Biochemist: The target is protein GrpE from Gammaproteobacteria: MSKDAQQEPQESVDGEENVENILTDEDIADLKEQLSDAQSKVAEYWDQIIRANAEMENIKRRATRDVESARKYSVESFANDILPALDSLEQGAQAITEDTAASAMKEGMELTISMLIKALEKQGMVQIDPKGEKFDPEYHEAMTMIASEEIPGDHVIDVFQKGYQLNGRVIRPARVVVSNGNQEMPSIDTKA

The starting minibinder is: MKKDYKKIEKFLKKAIKALRKARKFLLENGGDNEELLKALEKLEKFAKKIFKKFKEKEKKEEKK

A model of the two together, with the target as the first chain:
């Protein structure tokens, strides 16, 4: 459509007229170009947003991985430092004899060790103390087997050295004495 | 019984040293470890108290 000549008196300057401006073909072309430019910018910004989000996810994933790795290393180093303390405290408690004053000190020491064990559990470190439980070679190491009337075969009679796991990984198995039951057949060949 | 005093003192001395090392490590590396630090400090104090008591008992037996 050609330009509408109705708009040439638009500059007649009359404040009483509510004259609608009629768009010319040139005005429409300008608006189409502006719309096309705006659409191109929207697409460009959208591509930037998608790319920025992808990069942010990569940074976030790497940061999470780095934090987890640093945390695991720090806790594992601490666990290795605390194991000798736990062993020494346990051996000290076991060495205390049964007079009344020594018994009270032993009980207090054992209670305090339990507090430390509970605090370590919050850090992902779990004690393996399987006395009376079924022997499990994933978590226990049998030092010897002895006959017992009280403890069933293939069960732990006593724990020589407690084990520990950290975040589901065994860092040291429990070293145990396993029952072979109440038997009188030491000469019987039990090979599979 | 008298052998047990020196044995207990040896274990307690090792435990005290290890507890100090572990507490120092936690303080240097930070994190949310307030409960663990309190437990370590309490256990160290208790171990020192017991160590001192058994050392006093050992000295009394040596004077005899």
């Amino acid at each position: 459509m050609s330009k509408d000549a109705q708009q040439e008196p638009q500059e007649s300057v009359d404040g009483e007229e509510n004259v609608e401006n009629i768009l010319t073909d040139e005005d429409i072309a300008d608006l189409k170009e502006q719309l096309s430019d705006a659409q191109s910018k929207v697409a460009e910004y959208w591509d930037q947003i998608i790319r920025a989000n992808a990069e942010m996810e990569n940074i976030k994933r790497r940061a999470t991985r780095d934090v987890e790795s640093a945390r695991k290393y720090s806790v594992e180093s601490f666990a290795n430092d605390i194991l000798p303390a736990l062993d020494s405290l346990e051996q000290g408690a076991q060495a205390i004899t049964e007079d009344t004053a020594a018994s009270a000190m032993k009980e207090g020491m054992e209670l305090t060790i339990s507090m430390l064990i509970k605090a370590l559990e919050k850090q992902g470190m779990v004690q393996i103390d399987p006395k009376g439980e079924k022997f499990d070679p994933e978590y226990h190491e049998a030092m010897t087997m002895i006959a017992s009337e009280e403890i069933p075969g293939d069960h732990v009679i006593d724990v020589f050295q407690k084990g520990y796991q950290l975040n589901g990984r065994v860092i040291r198995p429990a070293r145990v004495v396993v029952s072979n039951g109440n038997q009188e057949m030491p000469s019987i060949d039990t090979k599979a | 019984m008298k052998k047990d005093y020196k044995k207990i003192e040896k274990f307690l001395k090792k435990a005290i040293k290890a507890l100090r090392k572990a507490r120092k490590f936690l303080l240097e590396n930070g994190g949310d470890n307030e409960e663990l630090l309190k437990a370590l400090e309490k256990l160290e104090k208790f171990a020192k108290k017991i160590f001192k008591k058994f050392k006093e008992k050992e000295k009394k037996e040596e004077k005899k």

Structural biologist: Every structure, and every gain, loss or lack of change, is a computational estimate rather than a measurement.

Biochemist: What does L36I do in the binder's second helix?

Structural biologist: It is expected to help. The starting design has no reliable docked arrangement, whereas I36 settles against the target's F78 and A119. The branched side chain may suit this hydrophobic patch better. This mutant becomes the incumbent, the design that further substitutions build on.

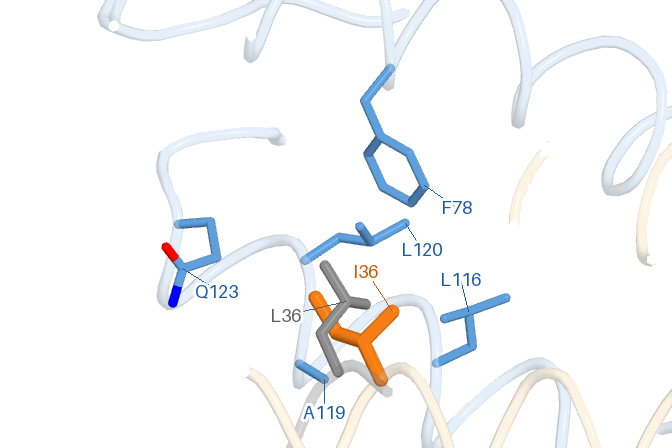
L36I near the target's F78, L116 and A119, with the old side chain gray, the new one orange and target residues blue. Throughout, dashed lines are the polar contacts of just the one model drawn; some don't hold up in repeat predictions, and the text doesn't count them.

Biochemist: And L19F, in the first helix?

Structural biologist: That is expected to hurt badly. L19 rests on the target's A85 and L89, but with phenylalanine the complex cannot be placed confidently. The ring may be too bulky.

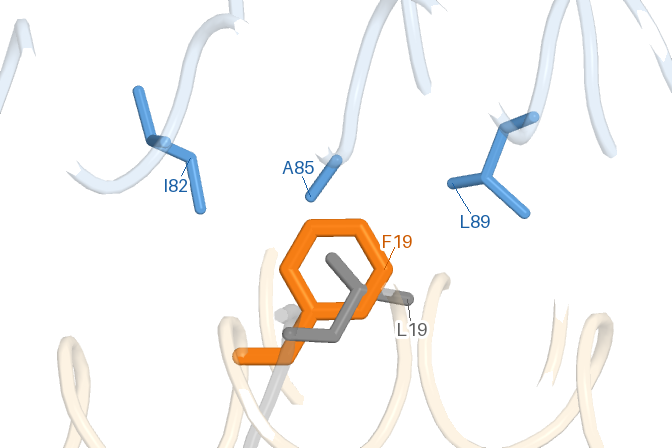
L19F beside the target's I82, A85 and L89.

Biochemist: How does I50Q fare?

Structural biologist: Expect it to hurt greatly. I50, in the second helix, lies against the target's M105 and M109, and the mutant has no dependable pose. A polar amide is probably a poor partner for those methionines.

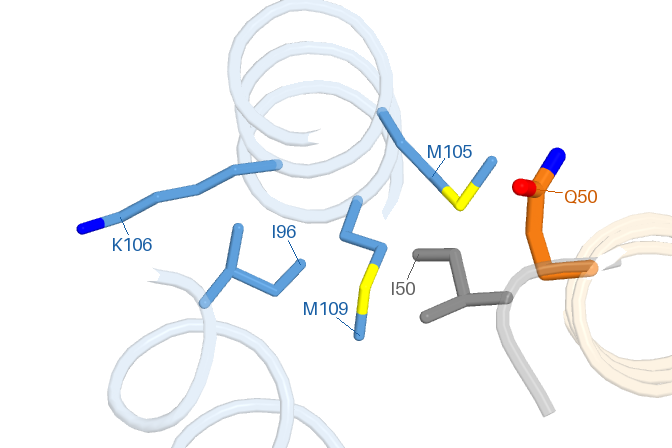
I50Q with the target's I96, M105 and M109.

Biochemist: What about F46Y, a turn earlier?

Structural biologist: This one is expected to help, and is carried forward. Tyrosine keeps phenylalanine's contacts with the target's G108 and M109 and adds M105. Glycine leaves room for a ring, and the hydroxyl may extend its reach.

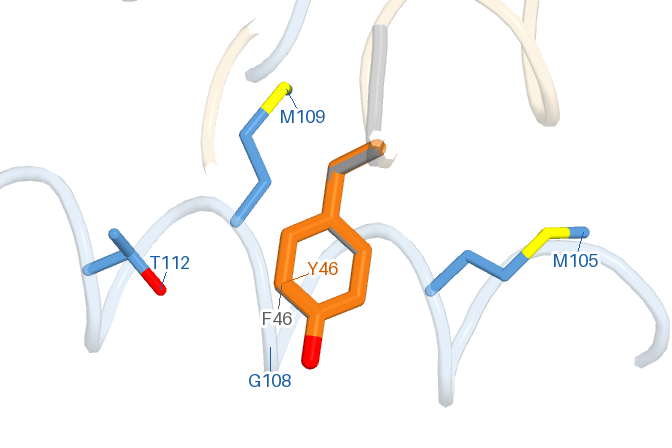
F46Y with the target's M105, G108 and M109.

Biochemist: Suppose we take I8L, early in the first helix.

Structural biologist: It is expected to hurt severely. I8 touches the target's A95 and I96, while leucine leaves the docking uncertain. Both are hydrophobic, so shape presumably matters.

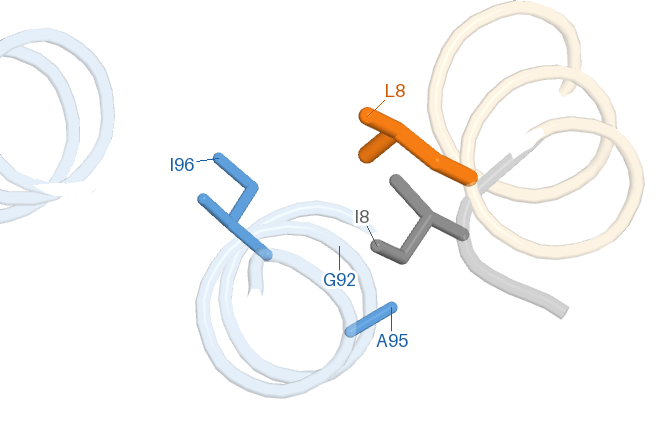
I8L near the target's G92, A95 and I96.

Biochemist: What happens with L19E?

Structural biologist: The substitution is expected to hurt a great deal. Leucine's packing on the target's A85 and L89 gives way to no trustworthy pose. Burying a charge on that nonpolar surface would likely be costly.

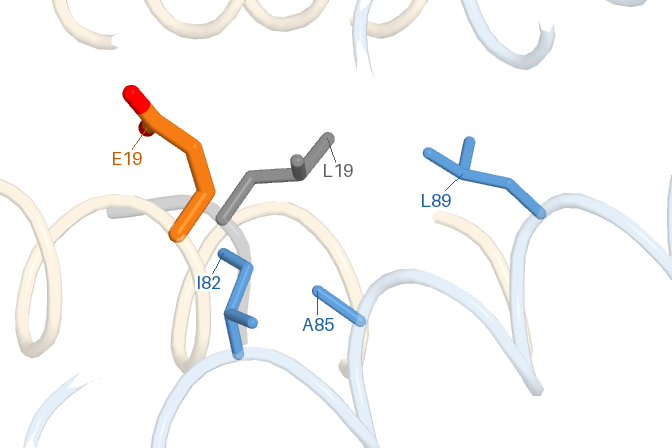
L19E beside the target's I82, A85 and L89.

Biochemist: And D4E with A18P, both in the first helix?

Structural biologist: Together they are expected to hurt heavily. D4 has no stable partner, while E4 touches the target's T100 and nears the like-charged D99. A18 meets the target's P84 and A85, but proline keeps only A85. Binder Y5 gains a contact, while A15, A22 and E35 lose some. Charge repulsion or a proline-distorted helix could be responsible.

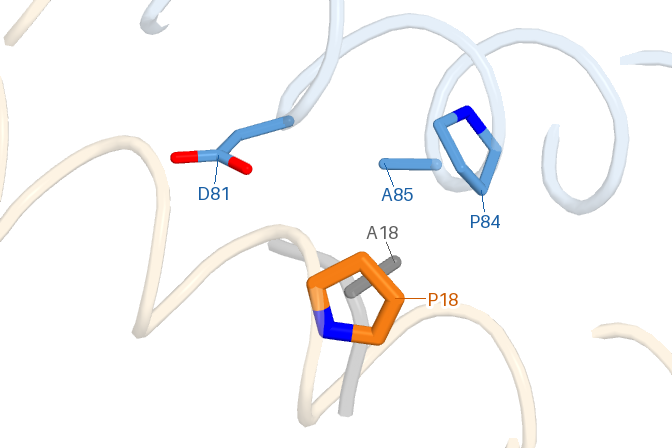
A18P with the target's D81, P84 and A85.

Biochemist: How about I8V plus I50K?

Structural biologist: The pair is expected to hurt sharply. In the incumbent, I8 contacts the target's A95 and I96, and I50 contacts I96, M105 and M109. No convincing pose survives. Valine shortens one hydrophobic anchor and lysine charges the other, but their effects cannot be separated.

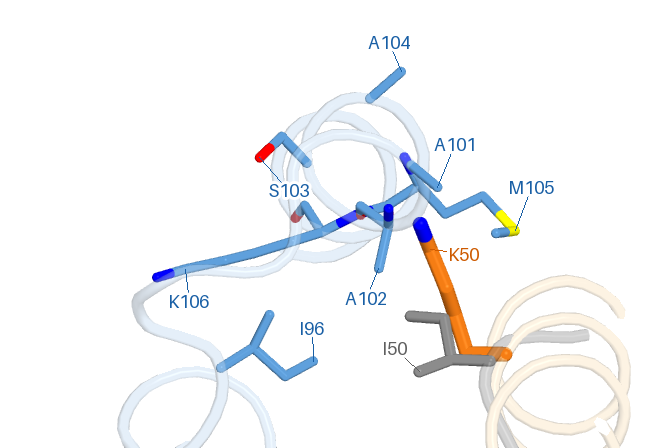
I50K laid onto the earlier design's pose, near the target's I96, A102 and M105.

Biochemist: What of I36V and L43V, in the second helix?

Structural biologist: They are expected to hurt considerably. Position 36 keeps the target's F78, A119 and L120 but loses L116. Position 43 keeps L89, T112 and L116 but loses M109 and I113. Other contacts shift too. The shorter side chains probably underfill the hydrophobic interface.

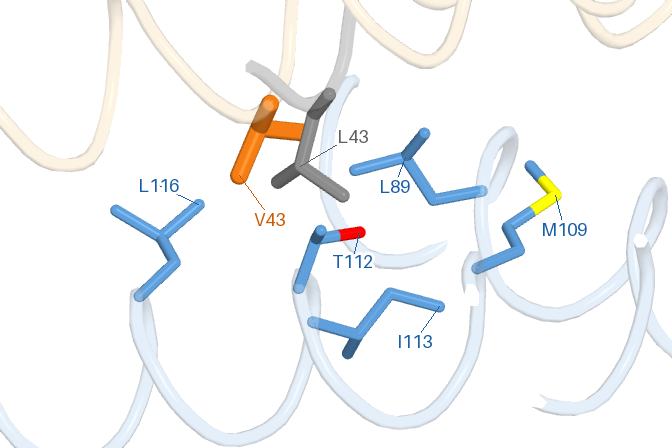
L43V among the target's L89, M109, T112, I113 and L116.

Biochemist: And E35F with A47L, on the same helix?

Structural biologist: That mutant is expected to hurt badly. E35 lies on the target's A119 and forms a salt bridge with K122, while A47 just grazes L89 and M109. The mutant has no reliable placement. Phenylalanine cannot form that bridge, and leucine may crowd the interface; either could matter.

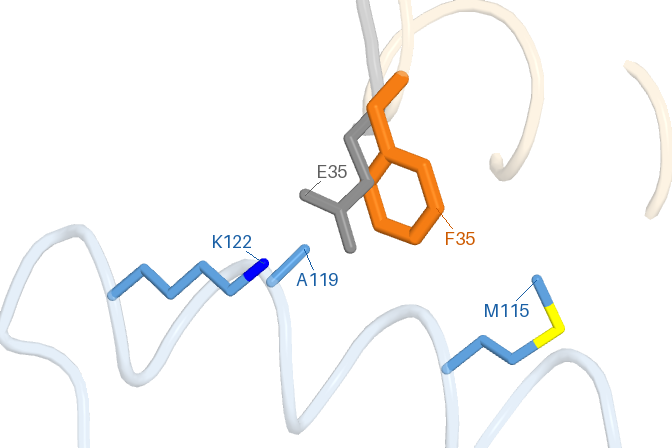
E35F laid onto the earlier design's pose, by the target's M115, A119 and K122.

Biochemist: What does D4E do alongside E35D?

Structural biologist: The combination is expected to hurt. Position 4 finds no lasting partner either way. D35 only brushes the target's A119 and K122, where glutamate packed and made a salt bridge. Aspartate may be too short, though it is not tested alone.

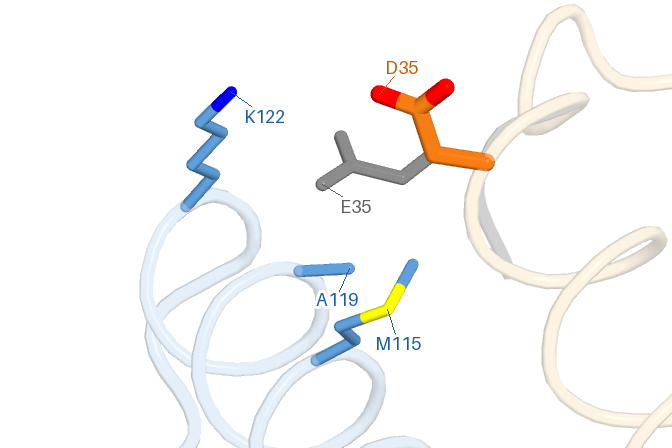
E35D near the target's M115, A119 and K122.

Biochemist: Take L40M and F54R, both in the second helix.

Structural biologist: These are expected to hurt greatly. L40 sits against the target's F78, I82 and L116, and F54 against I96 and A102. Afterward the docking is unresolved. Flexible methionine or charged arginine might spoil these nonpolar contacts.

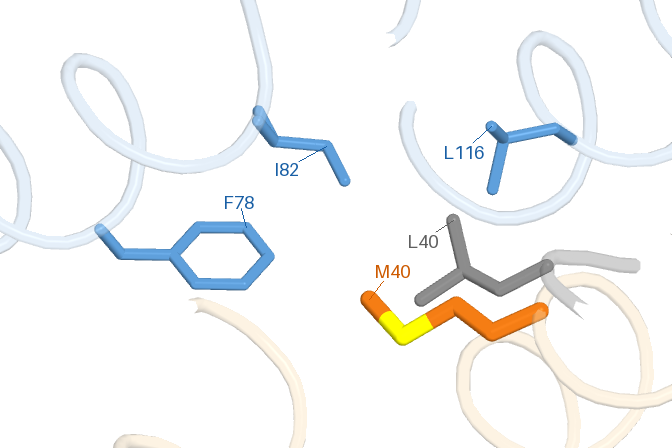
L40M with the target's F78, I82 and L116.

Biochemist: And L19Y?

Structural biologist: Tyrosine is expected to hurt severely. Leucine's fit on the target's A85 and L89 again gives way to an uncertain pose. Alongside phenylalanine and glutamate, this suggests a site needing a compact, nonpolar side chain.

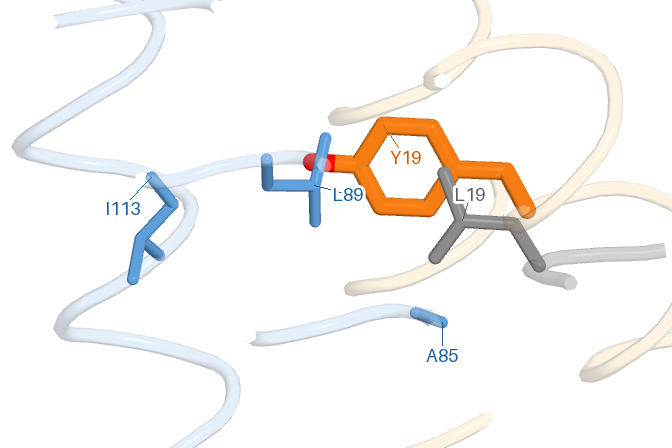
L19Y near the target's A85, L89 and I113.

Biochemist: What about L12F, in the first helix?

Structural biologist: It is expected to help, and gives a new incumbent. Leucine reaches only the target's M109, while phenylalanine also reaches L89, G92 and I96. The ring seems to fill spare space, outweighing contacts lost between binder I36 and target L120, and binder L40 and target I82.

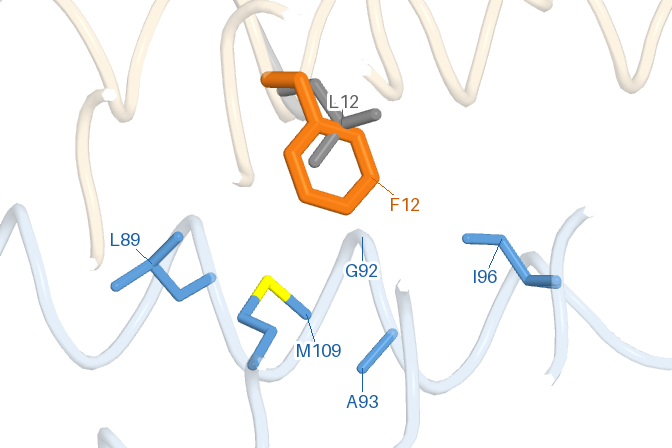
L12F among the target's L89, G92, I96 and M109.

Biochemist: And F12T from there?

Structural biologist: Threonine is expected to hurt. It holds none of the ring's contacts with the target's L89, G92, I96 and M109, and binder F11 slips off target A95. It is probably too small and polar for this hollow.

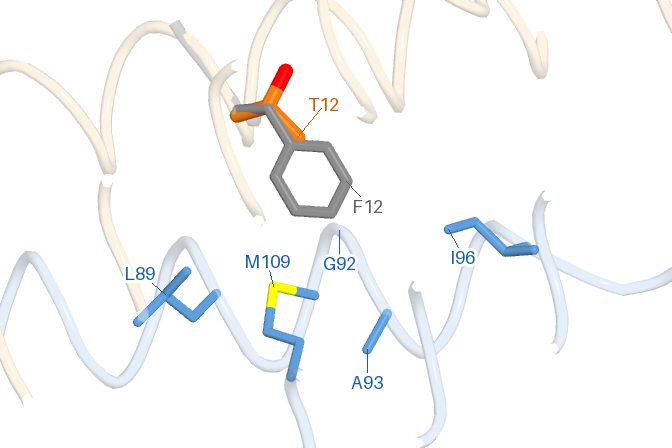
F12T among the target's L89, G92, I96 and M109.

Biochemist: How do F11Y and A18Y fare together?

Structural biologist: They are expected to help, and both join the incumbent. Y11 retains phenylalanine's contacts with the target's Q91, G92 and A95. Y18 keeps alanine's P84 and A85 and adds D81. Tyrosine may suit these partly polar surroundings, but neither substitution can be credited alone.

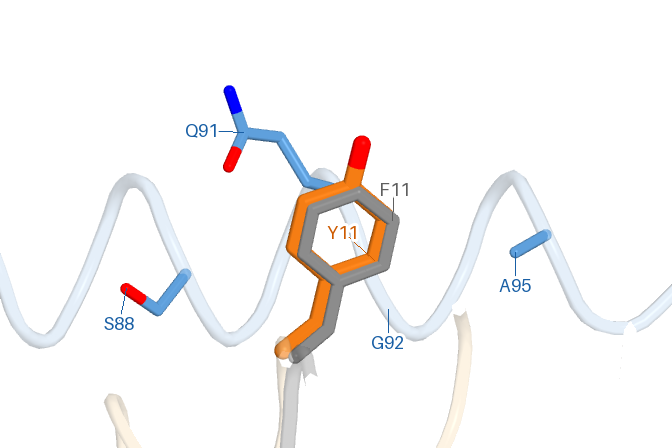
F11Y with the target's S88, Q91, G92 and A95.

Biochemist: What does I8L do in this background?

Structural biologist: Here too it is expected to hurt greatly. Leucine keeps the target's A95 but trades I96 for G92, and binder F54 loses target A102. Isoleucine's length and branching together may be what reaches I96.

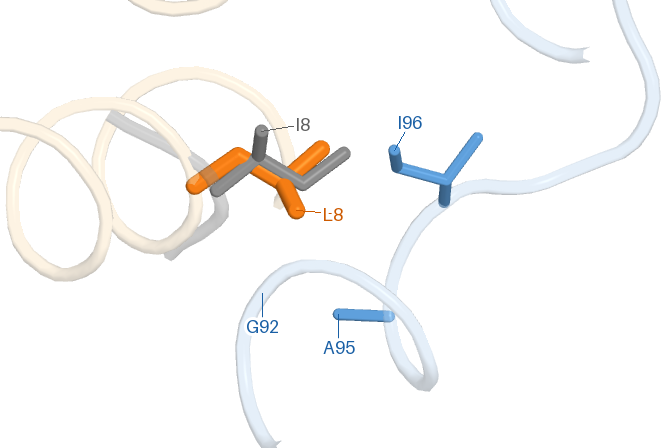
I8L near the target's G92, A95 and I96.

Biochemist: And A39L, in the second helix?

Structural biologist: Expect that to hurt badly. A39 nestles against the target's L116, and with leucine no credible pose emerges. The helices probably sit too close for a larger side chain.

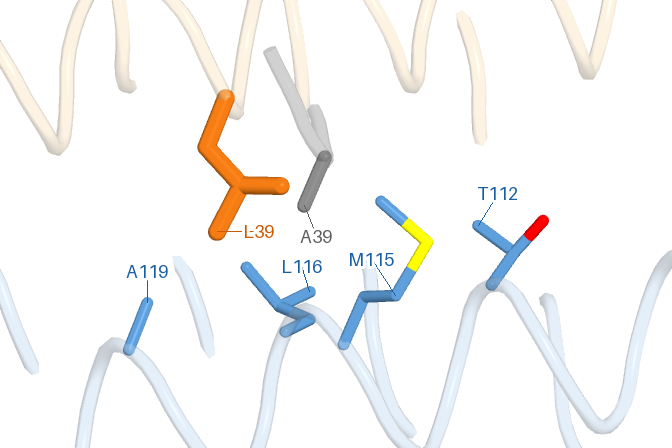
A39L near the target's T112, M115, L116 and A119.

Biochemist: Which design comes out best overall?

Structural biologist: The one carrying L36I, F46Y, L12F, F11Y and A18Y. It is expected to be far better than the start, and its predicted interface is confident.

Its sequence is: MKKDYKKIEKYFKKAIKYLRKARKFLLENGGDNEEILKALEKLEKYAKKIFKKFKEKEKKEEKK

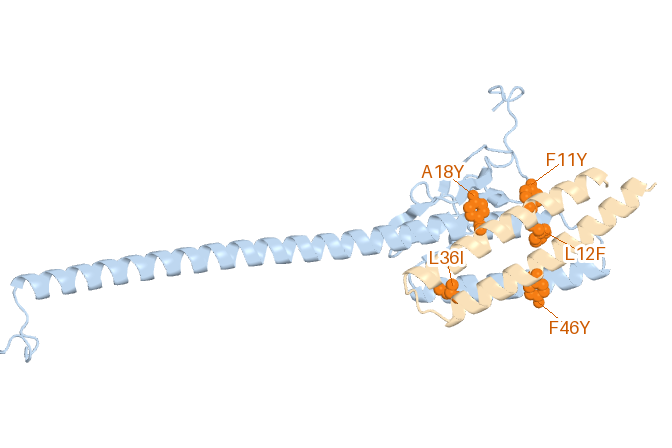
The final complex, with the target pale blue, the binder pale orange and side chains that differ from the start as orange spheres.

Biochemist: So what does this target want from a binder?

Structural biologist: The predictions favor two helices presenting closely fitted hydrophobic side chains. On the binder's first helix, that means isoleucine at 8 against target A95 and I96, phenylalanine at 12 between L89, G92, I96 and M109, and leucine at 19 on A85 and L89. On the second, they favor isoleucine at 36 and alanine at 39 by target L116, with tyrosine at 46 and isoleucine at 50 over M105 and M109.

Binder L40, L43 and F54 extend that surface, and tyrosines at 11 and 18 flank it, though the evidence for these comes from paired substitutions. Around the edge, binder K21, E35 and K57 form modelled salt bridges with target D81, K122 and D99, respectively.

The predictions argue against rings or charge at binder position 19, bulk at 39, leucine at 8, a small polar residue at 12 and polar residues at 50. Less certainly, they discourage proline at 18, shortening 36 and 43 together, and giving up the glutamate at 35.